# Fitting a nanobody to a Micromonosporaceae response regulator

The surface this nanobody covered was a patch of helices and loops, where leucines, valines and alanines lay alongside charged residues. It belongs to a response regulator transcription factor from Micromonosporaceae, and the sequence here may be just one domain of that protein.

Target: MLTALQHEIVRMLARGASDRHIAHRLGLGLRTVQRHVSTIMQLLRVQSRFEAGVAVTRAGLLEELDAGARRSTDPTPDRPGGSGATT

Starting nanobody: QVQLQESGGGLVQAGGSLRLSCAASGRTDSTQTMGWFRQAPGKEREFVAAVLLVFGKTYYADSVKGRFTISRDNAKNTVFLQMNSLKPEDTAVYYCAGSERLDRYFGEEYFDYWGKGTQVTVSS

The structures and outcomes below are model predictions, so experiments might tell a different story. Residues are numbered sequentially along each chain, with no antibody numbering scheme.

In the starting model, V54 and F55 in the binder's CDR2 loop lay against a nonpolar patch around target L2 and L44. D103 and R104 in CDR3 met target R58 and E63, while D29 in CDR1 reached target R45. Each design was made from, and compared with, the best design so far.

## Design 1: F55V and L102V

Swapping in F55V in CDR2 and L102V in CDR3 left the binder a far weaker predicted binder of the target. F55 had nestled among target L2, H7, L44, V56, A59 and L61, whereas L102 only grazed the surface. The variant could not be placed reliably. Valine is probably too small to replace the ring, although the two mutations were not separated. Both were dropped.

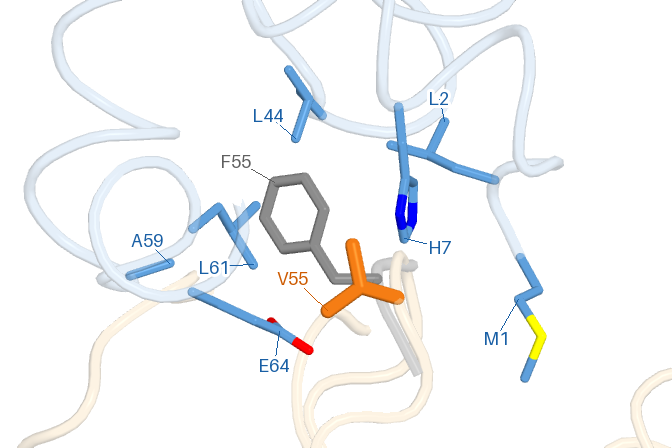
F55V near target L2, H7, L44, A59 and L61, with the old side chain in gray, the new one in orange and target residues in blue. In every panel, a dashed line is a polar contact in that particular model; the text follows the consensus of the predictions, so the two can differ.

## Design 2: Q32Y

Introducing Q32Y into CDR1 decreased predicted affinity. The glutamine had sat lightly against target L43, L44 and R45, and with tyrosine the model found no convincing arrangement. A rigid ring may not fit where a flexible side chain did. Q32 stayed.

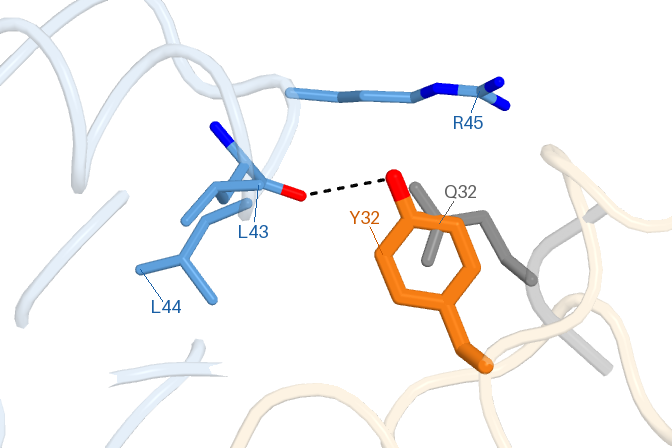
Q32Y beside target L43, L44 and R45.

## Design 3: Y105D

Swapped into CDR3, Y105D did not appreciably alter predicted binding. Neither tyrosine nor aspartate kept steady contact with the target, which may explain the tolerance. The binder shifted, bringing its R101 near the similarly positive target R58. The starting nanobody remained the best design so far.

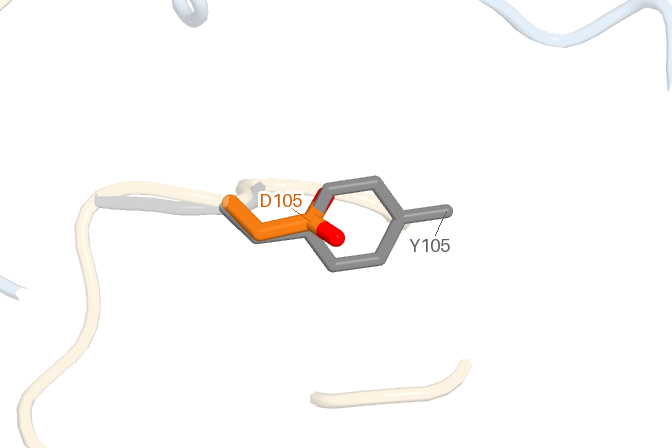
Y105D, with the old binder laid onto the new pose and no target residue close enough to draw.

## Design 4: D103G and R104G

With D103G and R104G in CDR3, the nanobody was expected to be a weaker binder. D103 had formed a salt bridge with target R58. R104 had formed another with target E63, and its backbone had hydrogen-bonded to that of R58. No dependable pose emerged for the variant. Two glycines remove both charges and can loosen a loop, and either effect could have mattered. The pair was discarded.

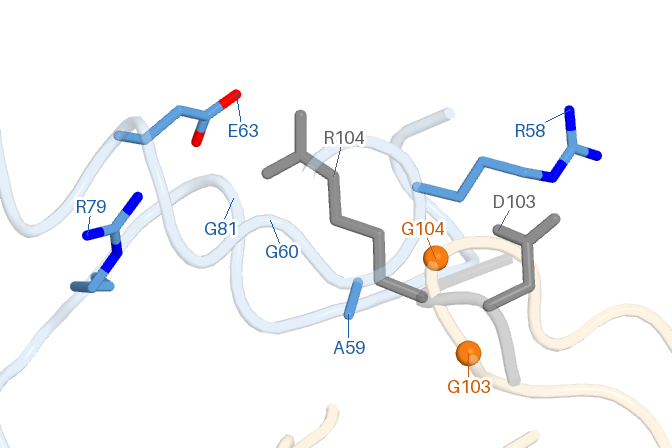
D103G and R104G laid onto the earlier pose, near target R58, A59, G60 and E63.

## Design 5: Y59T

Introducing Y59T into CDR2 increased predicted affinity. The tyrosine had hydrogen-bonded to the backbone of target A59, while threonine made no lasting contact. As the binder shifted, its K57 took up a hydrogen bond to that backbone, and its D103 stopped packing against target R58 but kept the salt bridge.

The smaller side chain may have let the loop settle more comfortably. This became the best design so far.

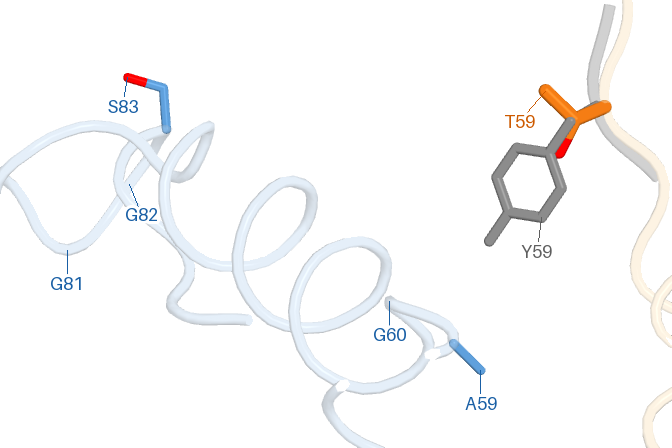
Y59T near target A59 and G60.

## Design 6: S30I and D103S

Together, S30I in CDR1 and D103S in CDR3 left predicted binding about the same. Isoleucine packed against target R45, which serine had only brushed, but position 103 gave up its salt bridge to target R58. Binder L102 gained packing on target A55, R104 lost it on target A59 and G60, and binder R27 approached the like charge of R45. Gains and losses may have cancelled. Neither mutation was kept.

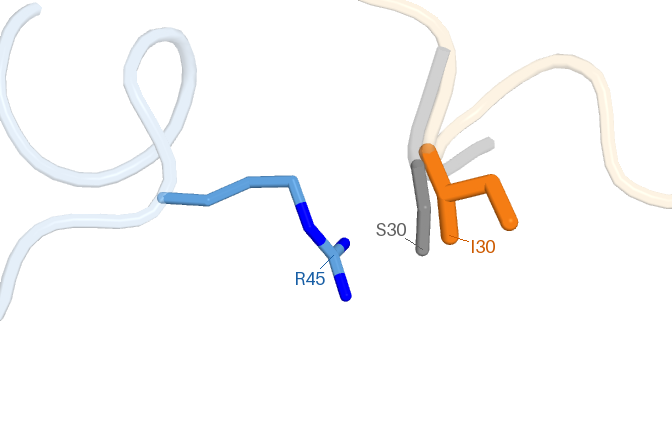
S30I beside target R45.

## Design 7: D103E and R104Y

Swapping D103E and R104Y into CDR3 gave a weaker predicted binder. The glutamate made no steady contact, so the salt bridge to target R58 disappeared. Tyrosine still lay against target R58, A59 and G60, but lacked the arginine's backbone hydrogen bond and its salt bridge to target E63.

In CDR2, F55 lost its packing on target H7, and K57 its salt bridge to target E64. Aromatic packing apparently did not make up for these losses, and the pair was rejected.

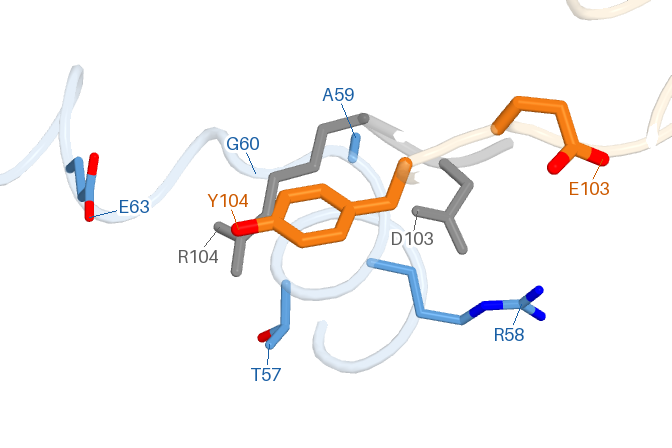
D103E and R104Y near target R58, A59, G60 and E63.

## Design 8: V54I and F55L

Introducing V54I and F55L into CDR2 sharply decreased predicted affinity. V54 had packed against target L2, L43 and L44, sharing a backbone hydrogen bond with L2, while F55 covered the adjoining surface. The variant's position on the target was uncertain. Both replacements are hydrophobic, which suggests that this patch selects for shape as well as greasiness. V54 and F55 stayed.

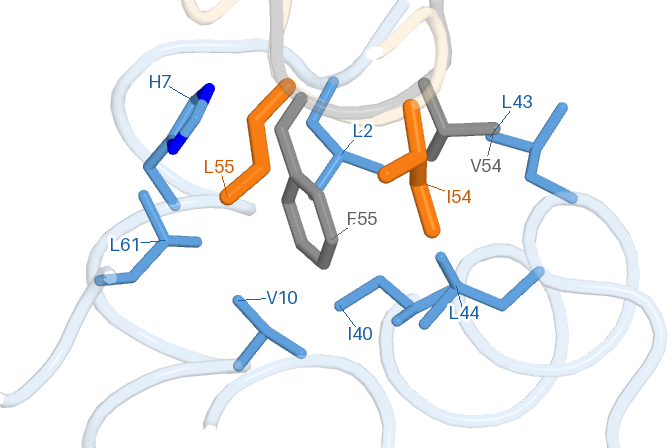
V54I and F55L laid onto the earlier pose, among target L2, H7, L43, L44 and L61.

## Design 9: L53V

The CDR2 mutation L53V made little difference to modelled binding. Leucine and valine both just skimmed target M1, although the pose moved. Despite sitting next to V54, this side chain seemed to contribute little to the interface. The mutation was not carried forward.

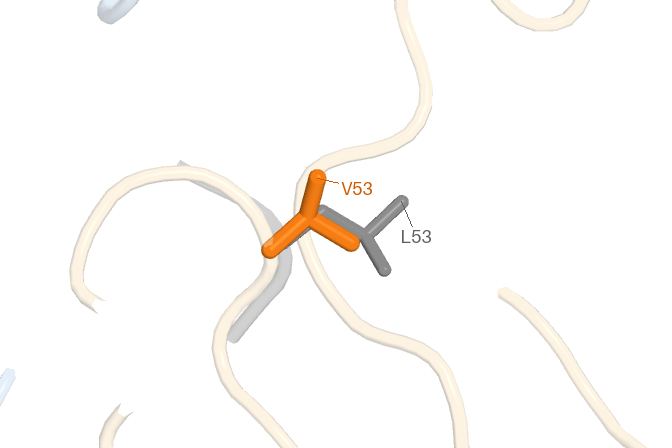
L53V, with no target residue close enough to draw.

## Design 10: L52E

Swapping in L52E, also in CDR2, left the nanobody a much weaker predicted binder. Leucine had rested on target A59, and the glutamate variant yielded no trustworthy complex. An alanine's methyl group offers a carboxylate nothing in return for shedding water, so the charge was probably costly here. L52 was retained.

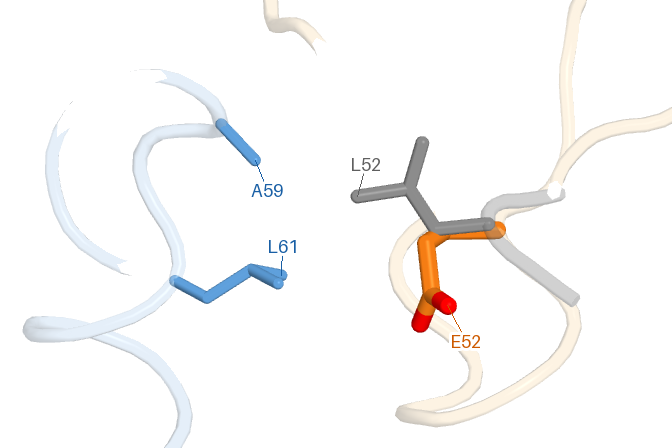
L52E near target A59 and L61.

## Design 11: S30T and G56Y

Introducing S30T into CDR1 and G56Y into CDR2 lowered predicted affinity. S30 had been at the fringe of target R45, and G56 at the fringe of target M1. The model could not settle on a pose, so contacts do not explain the loss. Replacing glycine may have strained the CDR2 turn, but that was not tested alone. Both mutations were dropped.

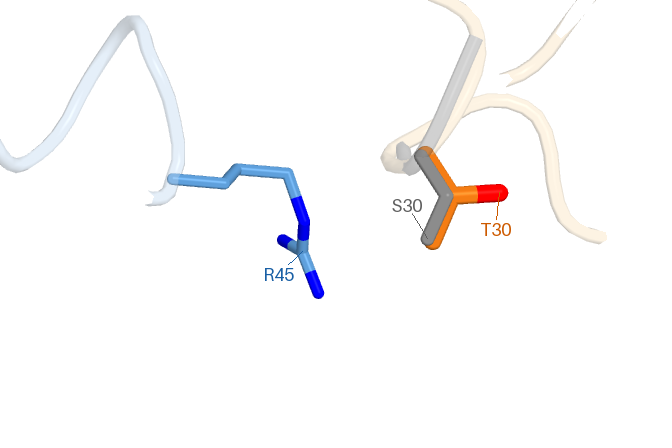
S30T laid onto the earlier pose, beside target R45.

## Design 12: D103E

On its own, D103E in CDR3 impaired predicted binding. Glutamate formed a salt bridge with target R58 just as aspartate had, so the contacts give no clear explanation. The pose shifted, perhaps to accommodate the longer side chain. Keeping a charge pair did not guarantee an equivalent design, and D103 stayed.

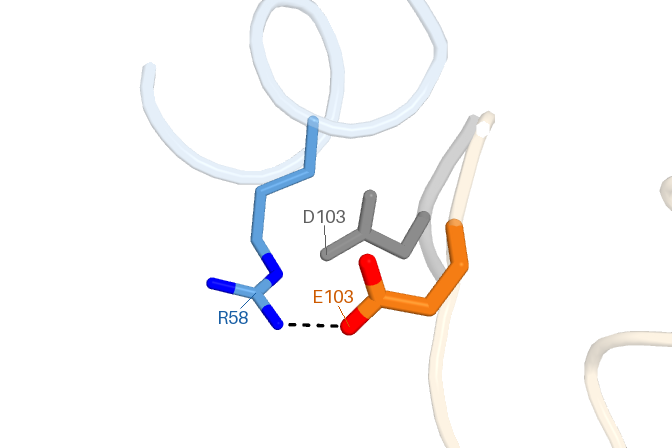
D103E beside target R58.

## Design 13: L102N and R104N

Swapping L102N and R104N into CDR3 produced a far stronger predicted binder. N102 touched the target only lightly, much as leucine had. N104 kept the backbone hydrogen bond to target R58 and the packing on target A59 and G60, and replaced the salt bridge to target E63 with a hydrogen bond. Elsewhere, binder Q32 settled against target L44, while binder K57 lost its salt bridge to target E64.

Compact, neutral side chains may have seated the loop better beside the positive R58, although neither mutation can be credited alone. Both joined Y59T in the best design so far.

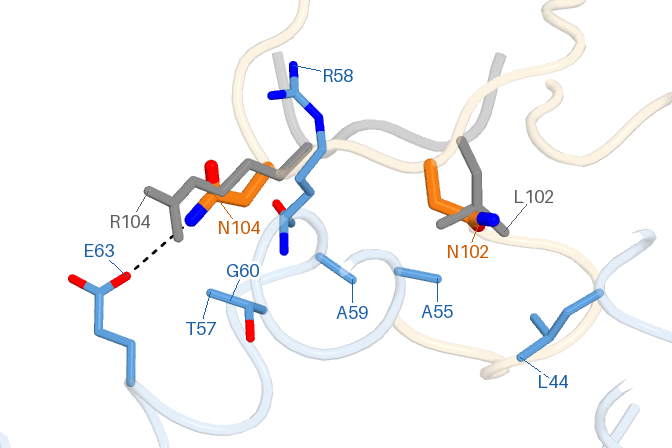
L102N and R104N near target L44, A55, R58, A59, G60 and E63.

## Design 14: F55S

Introducing F55S into CDR2 greatly decreased predicted affinity. The ring had by now added target A55 to its neighbors, and with serine there was no credible docked structure. A small polar side chain would leave much of this nonpolar patch uncovered. As a lone mutation, this gave direct evidence for the importance of F55, which stayed.

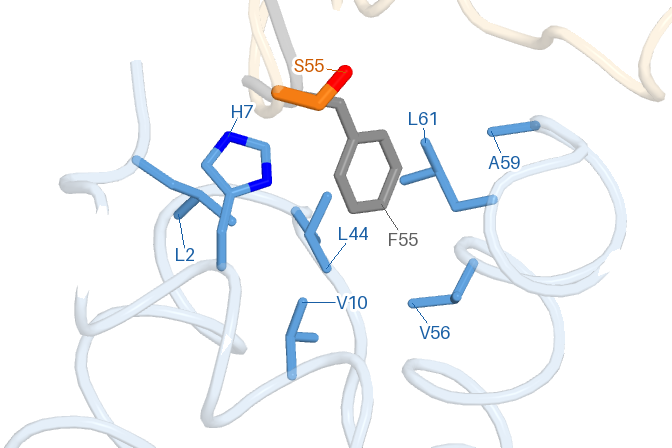
F55S laid onto the earlier pose, among target L2, H7, L44, V56, A59 and L61.

## Design 15: F55L and N104W

Combined, F55L in CDR2 and N104W in CDR3 severely impaired predicted binding. Leucine kept the hydrogen bond from its backbone to target H7, but packed only on target L44 and V56. Tryptophan lay against target A55, R58 and A59 without the asparagine's hydrogen bonds.

The shifted binder gained hydrogen bonds from L53 to target M1 and from N102 to target L44. It lost the salt bridge from D29 to target R45 and the hydrogen bond from K57 to target A59. The new contacts apparently could not compensate, and the pair was set aside.

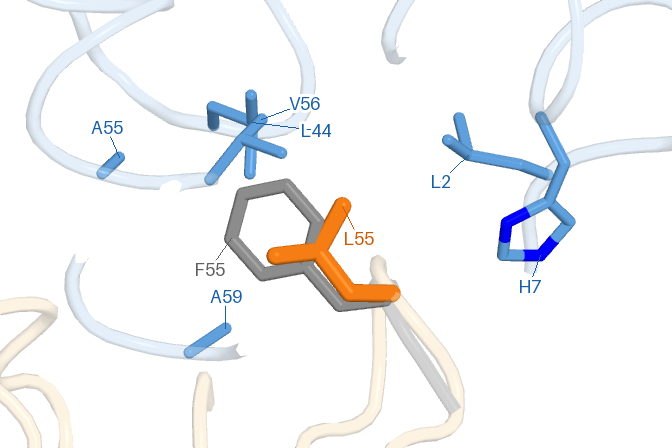
F55L, with the old binder laid onto the new pose, near target L2, H7, L44 and V56.

## Design 16: S30I and Y105R

With S30I in CDR1 and Y105R in CDR3, the nanobody was predicted to be a stronger binder. Isoleucine again packed against target R45, whose long carbon chain can suit a nonpolar neighbor, and binder R27 again came near that positive charge. R105 only grazed target R79, where tyrosine had made no steady contact.

The packing at position 30 is a plausible source of the gain, but S30I was never tried alone. Both mutations entered the best design so far.

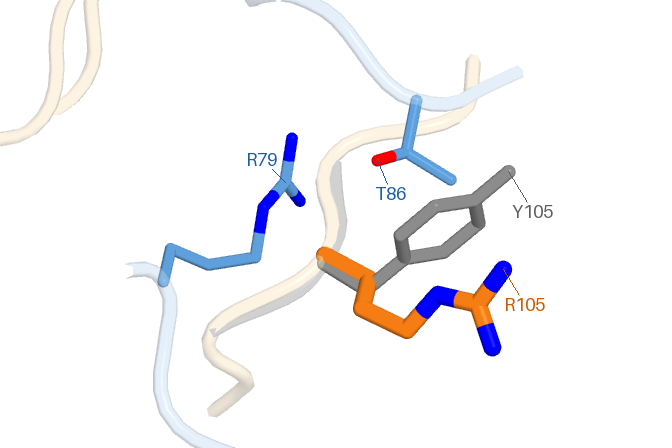
Y105R, with the old binder laid onto the new pose, near target R79 and T86.

## Design 17: V54A and G56F

Introducing V54A and G56F into CDR2 cut predicted affinity substantially. Alanine preserved the backbone hydrogen bond with target L2 but lost valine's packing on target L2, L43 and L44. Phenylalanine gained packing on target M1. A contact at the end of the target chain was probably a poor trade, and losing glycine may also have hurt. Neither mutation was kept.

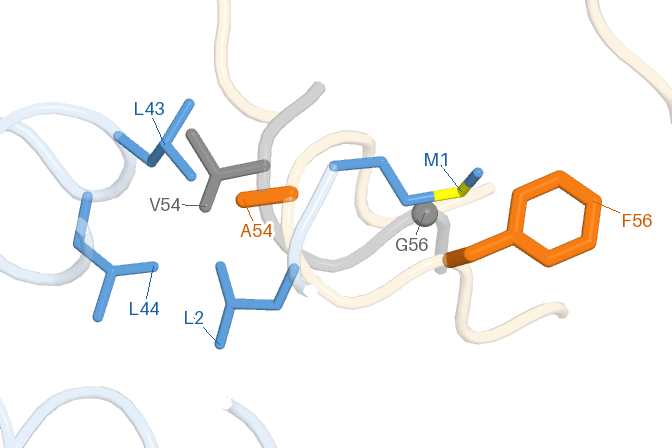
V54A and G56F near target M1, L2, L43 and L44.

## Design 18: N102L and N104R

Swapped into the best design so far, the CDR3 reversions N102L and N104R strongly impaired predicted binding. L102 made only glancing contact, while R104 regained its salt bridge to target E63 and binder K57 packed on target E64. However, binder Q32 lost its packing on target L44, and F55 its packing on target A55.

This mirrored design 13, suggesting that close seating on the nonpolar patch mattered more than the salt bridge. The asparagines stayed.

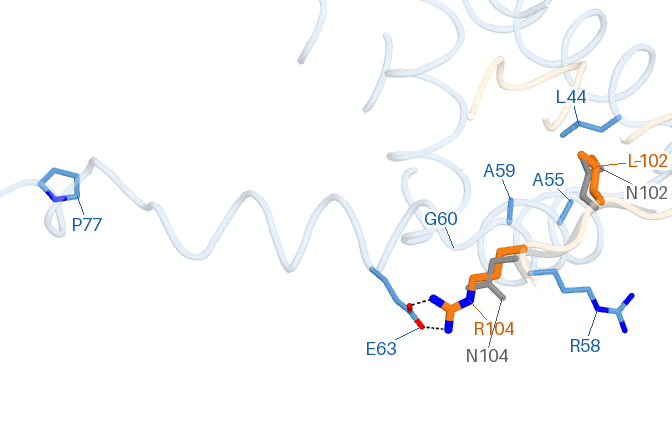
N102L and N104R near target L44, A55, R58, A59, G60 and E63.

## Design 19: L53Y and F55Y

Swapping L53Y and F55Y into CDR2 gave a far weaker predicted binder. L53 had had little contact beyond a touch of target M1, while F55 was surrounded by target residues. The variant had no well-defined binding mode. Tyrosine's hydroxyl may be unwelcome in the nonpolar site around position 55, though extra bulk at 53 could also be responsible. Both were dropped.

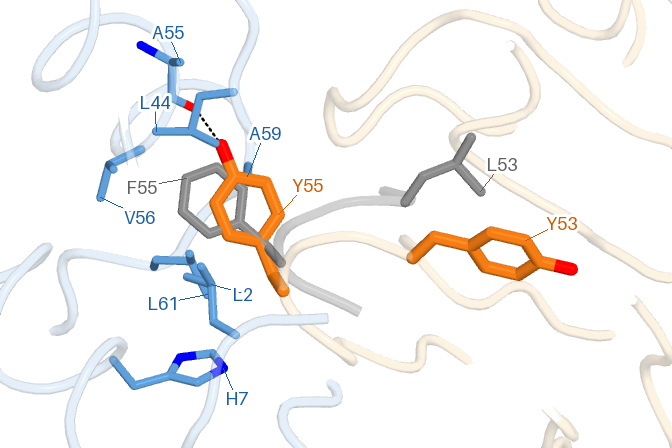
L53Y and F55Y near target L2, H7, L44, V56, A59 and L61.

## What this target wants from a binder

The overall best was design 16, carrying S30I, Y59T, L102N, R104N and Y105R. Its interface was modelled with confidence, and its predicted binding was far better than the starting nanobody's.

Final nanobody: QVQLQESGGGLVQAGGSLRLSCAASGRTDITQTMGWFRQAPGKEREFVAAVLLVFGKTTYADSVKGRFTISRDNAKNTVFLQMNSLKPEDTAVYYCAGSERNDNRFGEEYFDYWGKGTQVTVSS

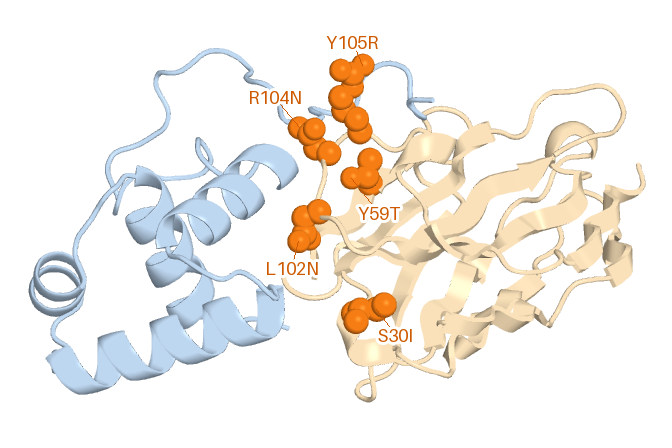
The final complex, with the target in pale blue, the binder in pale orange and side chains that differ from the start as orange spheres.

Above all, the predictions favor a closely fitted hydrophobic CDR2. Binder F55 covered target L2, H7, L44, A55, V56, A59 and L61, and every design that replaced it fared far worse. Beside it, they favor valine at 54 against target L2, L43 and L44, and leucine at 52 over target A59. Threonine was preferred to tyrosine at 59, with binder K57 hydrogen-bonding to the target backbone instead.

In CDR3, they favor the asparagine pair at 102 and 104, with the backbone of 104 bonded to target R58, and aspartate over glutamate at 103. In CDR1, the preferred arrangement had D29 and I30 meeting target R45, and Q32 lying against target L44 while hydrogen-bonding to the backbone of L43. Positions 53 and 105 looked more forgiving, tolerating valine and aspartate respectively.

The predictions argue against a negative charge at 52, tyrosine at 32, and shrinking or adding polarity to the ring at 55. Aromatic residues at 56 or 104 and glycines at 103 and 104 also appeared only in poorer designs, although always as paired mutations. Salt bridges to target E63 and E64 looked expendable, so the predictions favor protecting the fit on the nonpolar patch ahead of adding charge pairs at its edge.